A nanobody against a bacterial DUF1841 family protein

The target was a bacterial DUF1841 family protein, possibly a single domain of it: MEKYDPTIAPDPVEWLELDEQERVDMAVTYHEAAKIKLPNVTLHAVVHVVVENQIAEGLQSTVRAMERLVVKDRLSRHDALHAIGSVVSEHMVAAMKTTDSNYASTAQARYDTAVDRLTAKKWKRLYG

The starting nanobody, numbered sequentially along the chain like the target, was: EVQLVESGGGLVQAGGSLRLSCVASGIGYSLYLTAWYRQPPGNERDWVATIIADRTNYADSVKGRFTVSRDNAKNTLYLQMNSLEPEDTATYYCWDMSRFIWGQGTLVTVSS

Structure prediction before any mutation:
């Protein structure tokens, strides 16, 4: 796999055989080549990699959401990645700010619920 | 399948130091979204520290004594624990928050 293009689903076997640093570097390279201005391009690329990893590894909530957002809601694959990525970003912010010693015990259920409820309309209204 | 393996636990005297390691199994995994938790004997797991990319946060009880770092070349997350106290006695776990998986834990015992 020579380049990362978020509009095209990477082959899961090829994706998972890459070093995760390579995955992040490829996602950074994509965003820099596309001249997308970002406050923190590395953190944005990490969010892309998290969503792509989840799809390639078969996390059911994320797989369902990608299919729904692209097929039913008619988002481009790249926009669907951003929509799911907004839930990842909220999870990351909560994990960095929590003093709740039990955050981890409920984190997956909260994440899955948020991703399962995600629609293009909701994403554009809240994050758009 | 990704598995997390903690190591570096052991018996240490109060005031001493230990460095714990968390290694992700599988080719090329990096621990970009990871936390350390600990479970004291007979108690629930408590949050210790979080690392997200280059950002870190720590529980008040360990601030200034514990440091999280990541070595991407070795696919390893570290927890450097200094000025250890008997209250730090626990099984320490790493948690991958992007995959929602735990390691098996490594026991740290701090004697007075």
């Amino acid at each position: 796999m020579e380049k990362y293009d978020p509009t095209i689903a990477p082959d899961p076997v090829e994706w998972l055989e890459l070093d995760e640093q390579e995955r992040v570097d490829m996602a950074v390279t994509y965003h820099e080549a596309a001249k997308i201005k970002l406050p923190n391009v590395t953190l944005h690329a990490v969010v892309h990699v998290v969503v792509e990893n989840q799809i390639a590894e078969g996390l059911q909530s994320t797989v369902r959401a990608m299919e729904r957002l692209v097929v039913k809601d008619r988002l481009s694959r790249h926009d669907a990645l951003h929509a799911i990525g907004s839930v990842v970003s909220e999870h990351m912010v909560a994990a960095m700010k929590t003093t709740d010693s039990n955050y981890a015990s409920t984190a997956q259920a909260r994440y899955d619920t948020a991703v399962d409820r995600l629609t293009a309309k909701k994403w554009k209204r809240l994050y758009g | 399948e990704v598995q997390l393996v903690e190591s570096g636990g052991g018996l240490v005297q109060a005031g001493g130091s230990l460095r714990l390691s968390c290694v992700a199994s599988g080719i090329g995994y990096s621990l970009y979204l990871t936390a350390w938790y600990r479970q004291p004997p007979g108690n629930e797991r408590d949050w210790v520290a979080t690392i997200i990319a280059d950002r870190t946060n720590y529980a008040d009880s360990v601030k200034g004594r514990f440091t999280v770092s990541r070595d991407n070349a070795k696919n390893t997350l570290y927890l450097q624990m200094n000025s250890l106290e008997p209250e730090d006695t626990a099984t320490y776990y790493c948690w991958d928050m992007s995959r929602f998986i735990w390691g098996q834990g490594t026991l740290v015992t701090v004697s007075s």

All structures and outcomes here came from a prediction model and may differ from real binding.

The first mutant, Phe100→Tyr in the binder's CDR3, was disfavored by the calculation. Phe100 had rested against Ala107, Gln108 and Tyr111 on a target helix. Tyrosine kept the contacts with Ala107 and Gln108 but lost Tyr111. Next to it, binder Ser98 lost its backbone hydrogen bond to target Gln54, and binder Arg99 no longer packed against target Glu57. The added hydroxyl may have been hard to accommodate, shifting the loop, and a little extra packing elsewhere did not compensate. The starting design remained the reference.

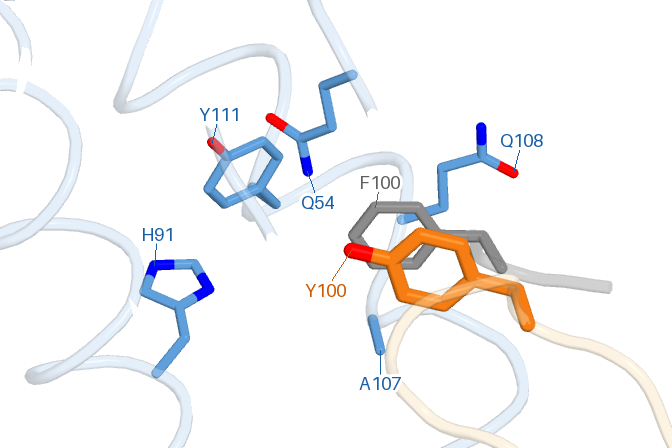
Phe100→Tyr, with the old side chain in gray, the new one in orange, and target Gln54, His91, Ala107, Gln108 and Tyr111 in blue. Here and below, any dashes link polar atoms that lie close in one sampled model; some don't hold up in repeat predictions, and the text doesn't count them.

Gly28→Ala, in CDR1, made no appreciable difference to the prediction and was not kept. The glycine had formed a main-chain hydrogen bond with the backbone of target Glu20. Alanine only grazed target Leu16, Glu20 and Arg23, while binder Ile27 came to lie against Leu16. One peripheral contact seemed to have been traded for another.

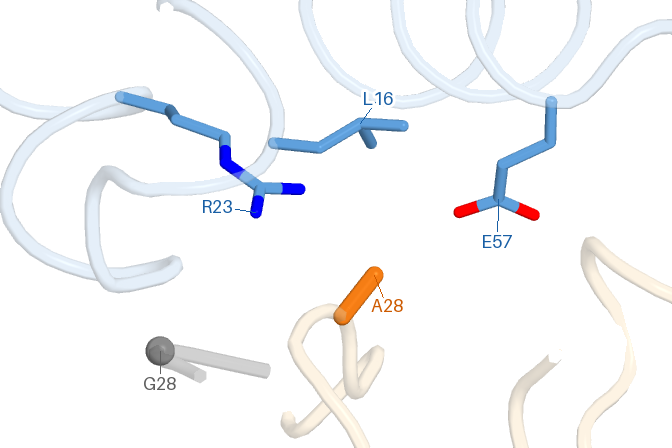
Gly28→Ala near target Leu16, Arg23 and Glu57, with the old binder superimposed on the new pose.

With Tyr32→Leu, also in CDR1, the nanobody was predicted to bind better. The tyrosine had hydrogen-bonded to target Gln21 and lain against Val24 and Val46. Leucine gave up the hydrogen bond, kept both valines and added packing against Glu20, while binder Arg55 reached target Leu43. An aliphatic side chain probably suited this valine patch better than a long ring with a polar tip. This mutant became the reference.

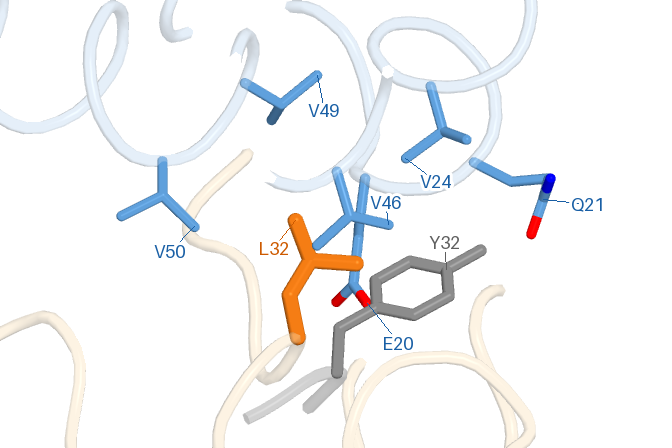
Tyr32→Leu among target Glu20, Gln21, Val24, Val46, Val49 and Val50.

Arg55→Ile in CDR2 left predicted binding essentially unchanged. The arginine had packed against target Leu43, and isoleucine contacted both Leu43 and Met96. Binder Gly28 also gained a backbone hydrogen bond to target Leu16, and binder Phe100 reached target His91. These extra contacts brought no evident benefit, and Arg55 stayed.

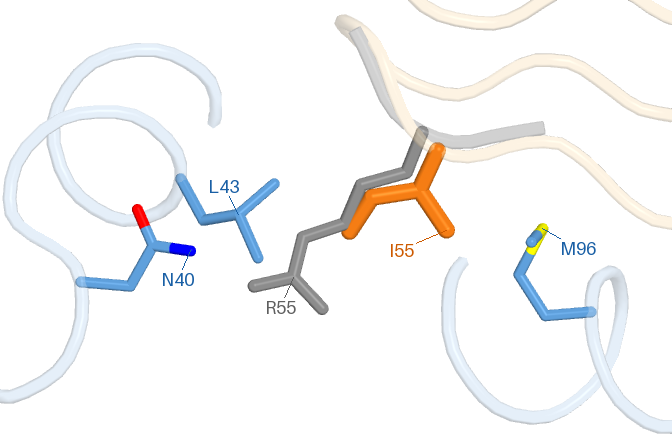
Arg55→Ile beside target Asn40, Leu43 and Met96.

The double mutant Leu31→Gln/Phe100→Pro was strongly disfavored. In the reference, the backbone of Leu31 hydrogen-bonded to target Glu20, and Phe100 covered Ala107, Gln108 and Tyr111. The mutant could not be placed reliably on the target, so there were no new contacts to interpret. Losing the aromatic ring and constraining the CDR3 backbone was a plausible cause, but this pair alone could not separate the two mutations. Both were dropped.

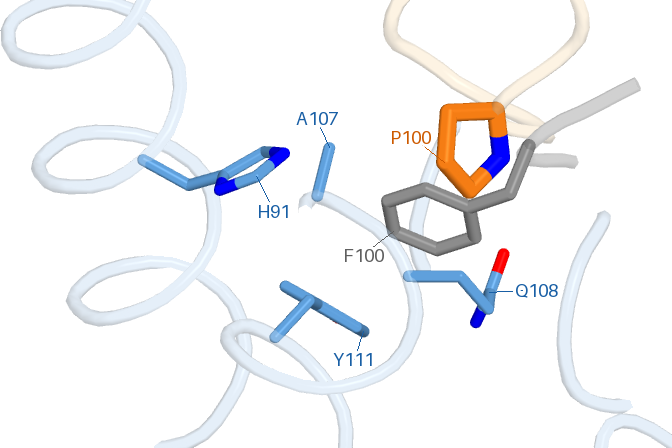
Phe100→Pro with target His91, Ala107, Gln108 and Tyr111.

For Leu32→Ile, the calculation showed no real preference. Of the leucine's target partners, Glu20, Val24 and Val46, isoleucine retained only Val46. Binder Leu33 lost target Val50 and binder Trp95 lost target Tyr103, while Phe100 gained His91. Since the thinner packing carried no clear cost, aliphatic character seemed to matter more here than exact shape. The reference kept its leucine.

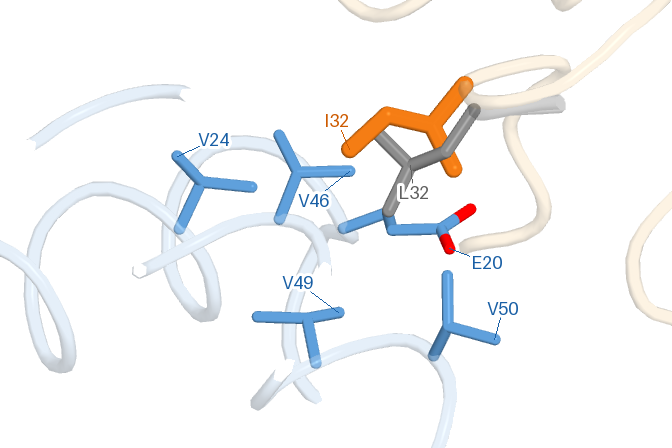
Leu32→Ile near target Glu20, Val24, Val46, Val49 and Val50.

Ile52→Tyr/Arg99→Asp, spanning CDR2 and CDR3, was predicted to bind worse and was set aside. Tyrosine preserved the isoleucine's contacts with target Met92 and Met96 and extended to Leu43. At position 99, however, a salt bridge to target Glu57 gave way to a carboxylate close to that same glutamate. The reversal removed an unfavorable approach to target Arg23, and binder Tyr29 gained contacts with Glu20 and Arg23. Repulsion from Glu57 was the likeliest explanation, although a cost from the bulkier Tyr52 could not be excluded.

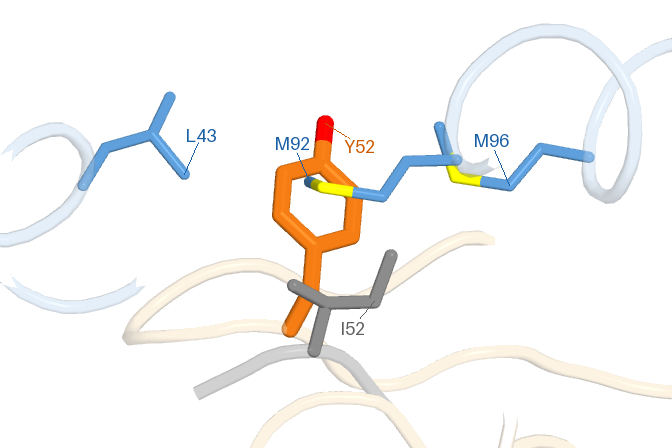
Ile52→Tyr against target Leu43, Met92 and Met96.

The calculation favored Leu33→Val/Ser98→Gly, which shortened a side chain in CDR1 and removed one in CDR3. Both original residues had touched target Val50, and neither replacement did. Val33 still packed against target Met92, and Gly98 kept the backbone hydrogen bond to Gln54. Elsewhere, the binder's framework Tyr37 gained a hydrogen bond to the backbone of target Ala95, framework Trp47 met Met96, and Trp95 in CDR3 met His91. In exchange, binder Asn57 and Asn72 lost their hydrogen bonds to target Met96 and Gln21, respectively, and Arg55 left Leu43. Less bulk over Val50 may have let the nanobody settle differently against the helix carrying His91 to Met96. Neither mutation could be credited alone, and both went into the new reference.

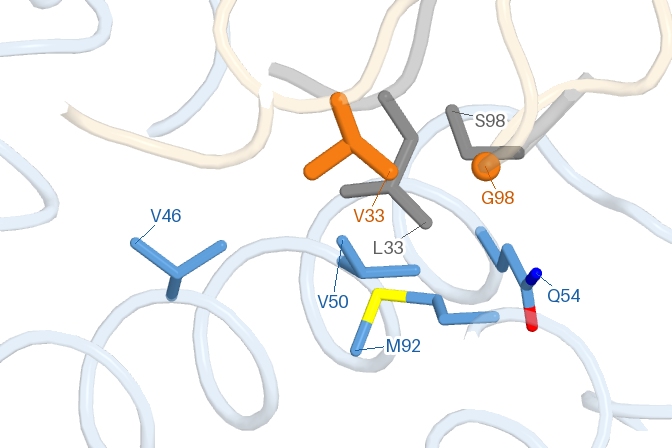
Leu33→Val/Ser98→Gly with target Val46, Val50, Gln54 and Met92.

At the same two positions, Val33→Lys/Gly98→Lys was predicted to bind much worse. The valine's packing against target Met92 and the glycine's hydrogen bond to Gln54 could not be followed in the mutant, because the model found no trustworthy arrangement for the complex. Long, charged side chains presumably fitted poorly against a largely nonpolar surface where small ones had been preferred, though either lysine or both could have been responsible. The reference was unchanged.

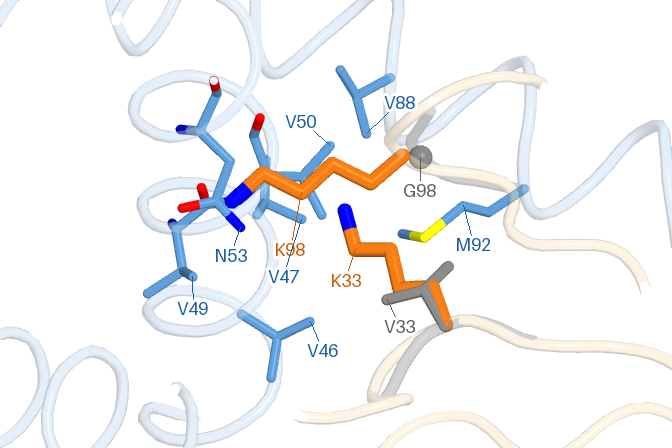
Val33→Lys/Gly98→Lys superimposed on the earlier design's pose, near target Val46, Val47, Val49, Val50, Asn53, Val88 and Met92.

Arg55→Ile, repeated in this newer background, was neither favored nor disfavored. Here the arginine only brushed target Asn40, and isoleucine did the same. The position appeared to lie at the rim of the interface, where charge and hydrophobicity counted for little. The arginine was retained.

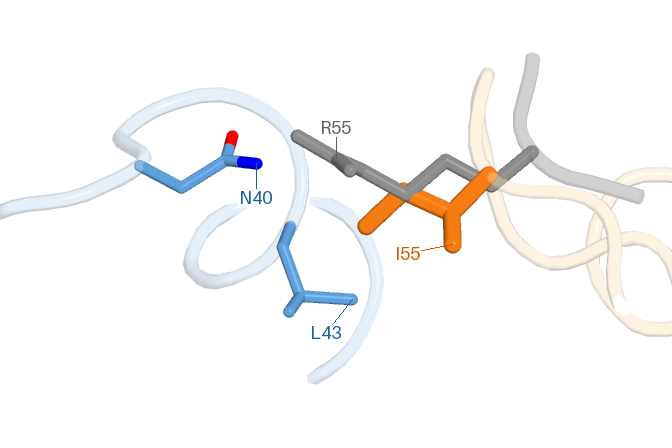
Arg55→Ile near target Asn40 and Leu43.

On its own, Phe100→Pro was heavily disfavored and was not carried forward. In this reference the ring contacted target His91, Ala107, Gln108 and Tyr111, whereas proline reached only Gln108. Binder Arg99 lost its salt bridge to target Glu20, Asn57 lost its packing against Met96, and Trp95 exchanged Ala104 for Tyr103. The phenylalanine thus appeared to support contacts well beyond its own. The proline might also have been enough to account for the earlier result with Leu31→Gln.

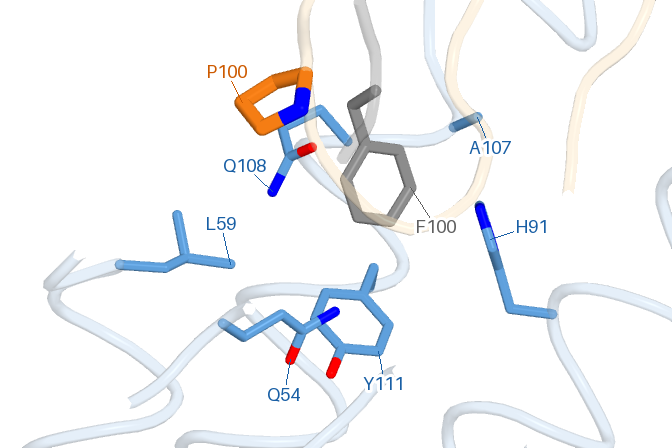
Phe100→Pro with target Gln54, Leu59, His91, Ala107, Gln108 and Tyr111.

Predicted binding was far worse for Tyr29→Gly/Phe100→His. Tyr29 in CDR1 had made only a glancing contact with target Glu20, and glycine made no consistent contact. Histidine still lay against target Ala107, Gln108 and Tyr111 but missed His91. Binder Trp95 also lost His91, Met97 lost its backbone hydrogen bond to that residue, and the salt bridge from Arg99 to Glu20 disappeared. A smaller, more polar ring was probably a poor substitute for phenylalanine, although the glycine could also have loosened CDR1. Neither mutation was kept.

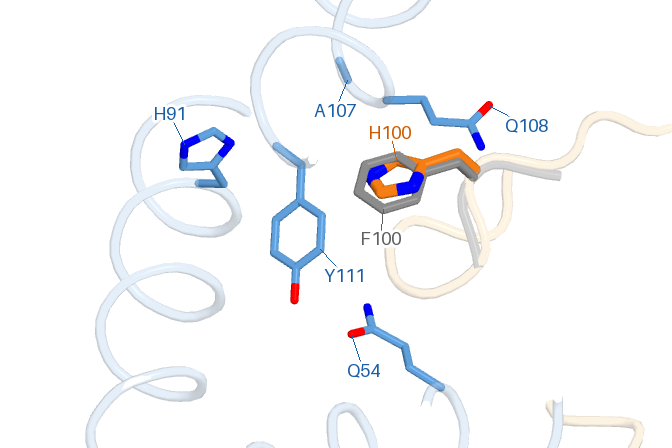
Phe100→His with target Gln54, His91, Ala107, Gln108 and Tyr111.

Ile27→Val came out about level with the reference in the calculation. The isoleucine in CDR1 had packed against target Glu17, while the shorter valine just skimmed Leu16. The rest of the interface was undisturbed, suggesting that this edge contact contributed little. Ile27 remained.

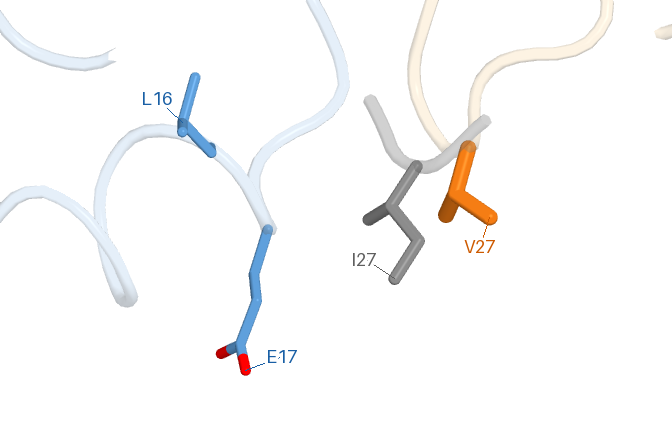
Ile27→Val beside target Leu16 and Glu17.

Phe100→Gly was predicted to bind far worse. Without a side chain, the packing against target His91, Ala107, Gln108 and Tyr111 shrank to a marginal contact with Gln108. Binder Met97 lost its hydrogen bond to His91, and Trp95 lost Ala104. A new hydrogen bond from framework Glu44 to target Ser101 did not make up for this. Since flexible glycine fared badly just as rigid proline had, the missing ring was the simplest common explanation, and Phe100 stayed.

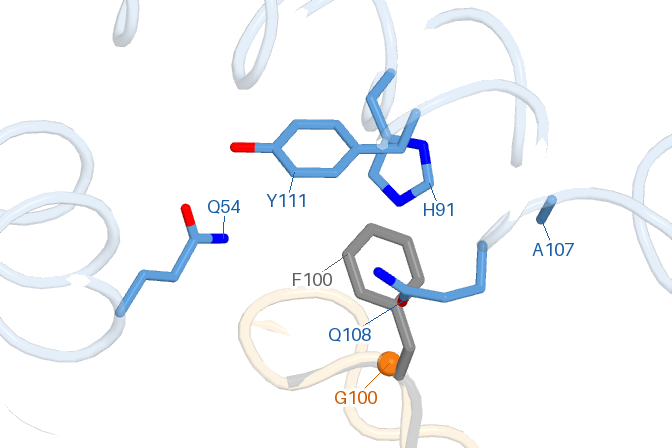
Phe100→Gly with target Gln54, His91, Ala107, Gln108 and Tyr111.

Ser30→Asp/Arg99→Phe was disfavored relative to the reference. Ser30 in CDR1 had hydrogen-bonded to target Glu20 through both backbone and side chain. Aspartate formed a salt bridge with target Arg23 and a hydrogen bond with Asn53, but put a negative charge beside Glu20. Phe99 lay against target Asn53, Gln54 and Glu57, without the arginine's salt bridges to Glu20 and Glu57. The framework contacts from Tyr37 to Ala95 and from Trp47 to Met96 also went, despite some gains in CDR1 and CDR2. Both mutations plausibly worsened the match to the target's acidic patch, but their shares were unresolved and neither was adopted.

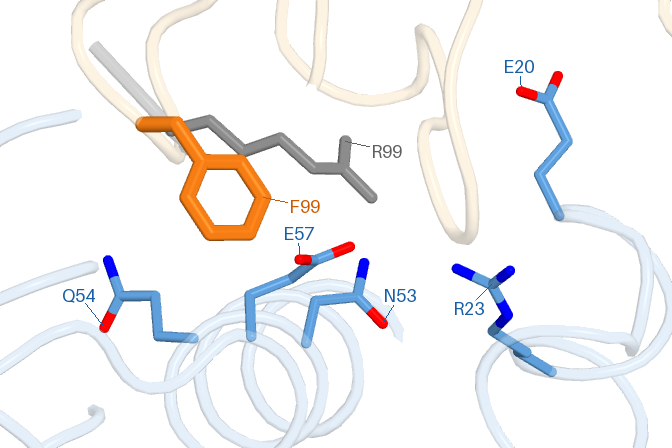
Arg99→Phe among target Glu20, Arg23, Asn53, Gln54 and Glu57.

Leu31→Pro in CDR1 was predicted to bind better, and it became the reference. The leucine had no persistent target contact in this background, and proline only lightly touched Glu20. Binder Glu44 gained packing against target Ser101, while Trp95 lost Ala104. These small changes did not explain the result. Proline may have helped by holding CDR1 in a suitable conformation.

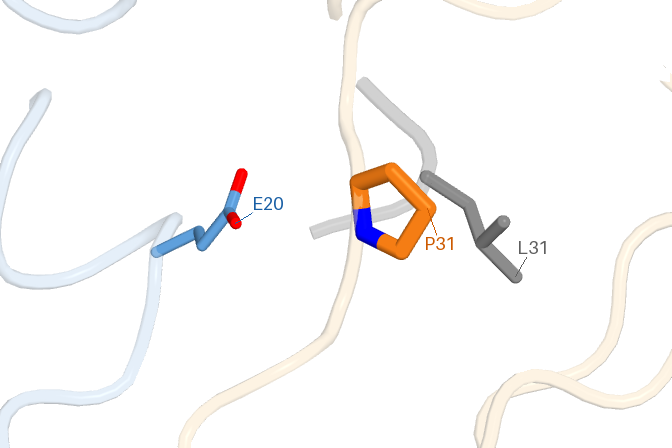
Leu31→Pro near target Glu20.

The best design overall therefore carried Leu31→Pro/Tyr32→Leu/Leu33→Val/Ser98→Gly. It had a confidently modelled interface and was predicted to bind far better than the starting nanobody.

Its sequence was: EVQLVESGGGLVQAGGSLRLSCVASGIGYSPLVTAWYRQPPGNERDWVATIIADRTNYADSVKGRFTVSRDNAKNTLYLQMNSLEPEDTATYYCWDMGRFIWGQGTLVTVSS

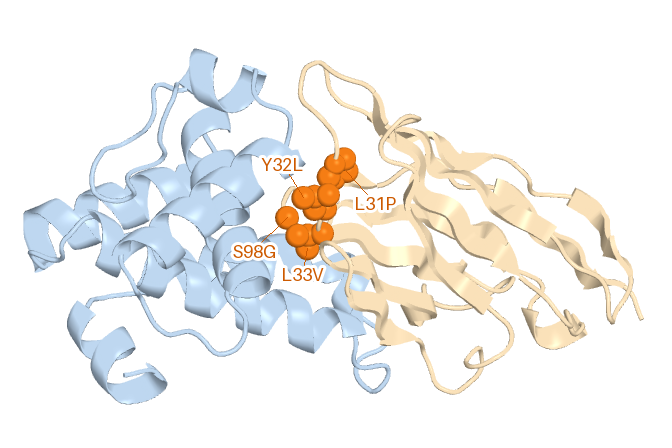
The final complex, with the target in pale blue, the binder in pale orange and the side chains that differ from the start as orange spheres.

Taken together, the predictions favored a binder with phenylalanine at position 100, against target His91, Ala107, Gln108 and Tyr111. Tyrosine, proline and glycine were each disfavored there, as was histidine in a double mutant. They favored an aliphatic residue, leucine or isoleucine, at binder position 32 near target Val24 and Val46, and proline just before it. They also preferred the small pair Val33 and Gly98, which kept the packing against target Met92 and the backbone hydrogen bond to Gln54. Arg99 appeared well matched to target Glu20 and Glu57, although it was only ever replaced alongside another mutation.

In the favored pose, binder Tyr37, Trp47, Thr50, Ile52, Asn57, Trp95, Met97 and Trp102 covered the largely nonpolar target surface from His91 to Ala107, but none was tested alone. The mutations tried at binder positions 27, 28 and 55 made little predicted difference. The calculations argued against giving up the phenyl ring at 100, against lysines at 33 and 98 together and, more tentatively, against acidic side chains facing target Glu20 or Glu57.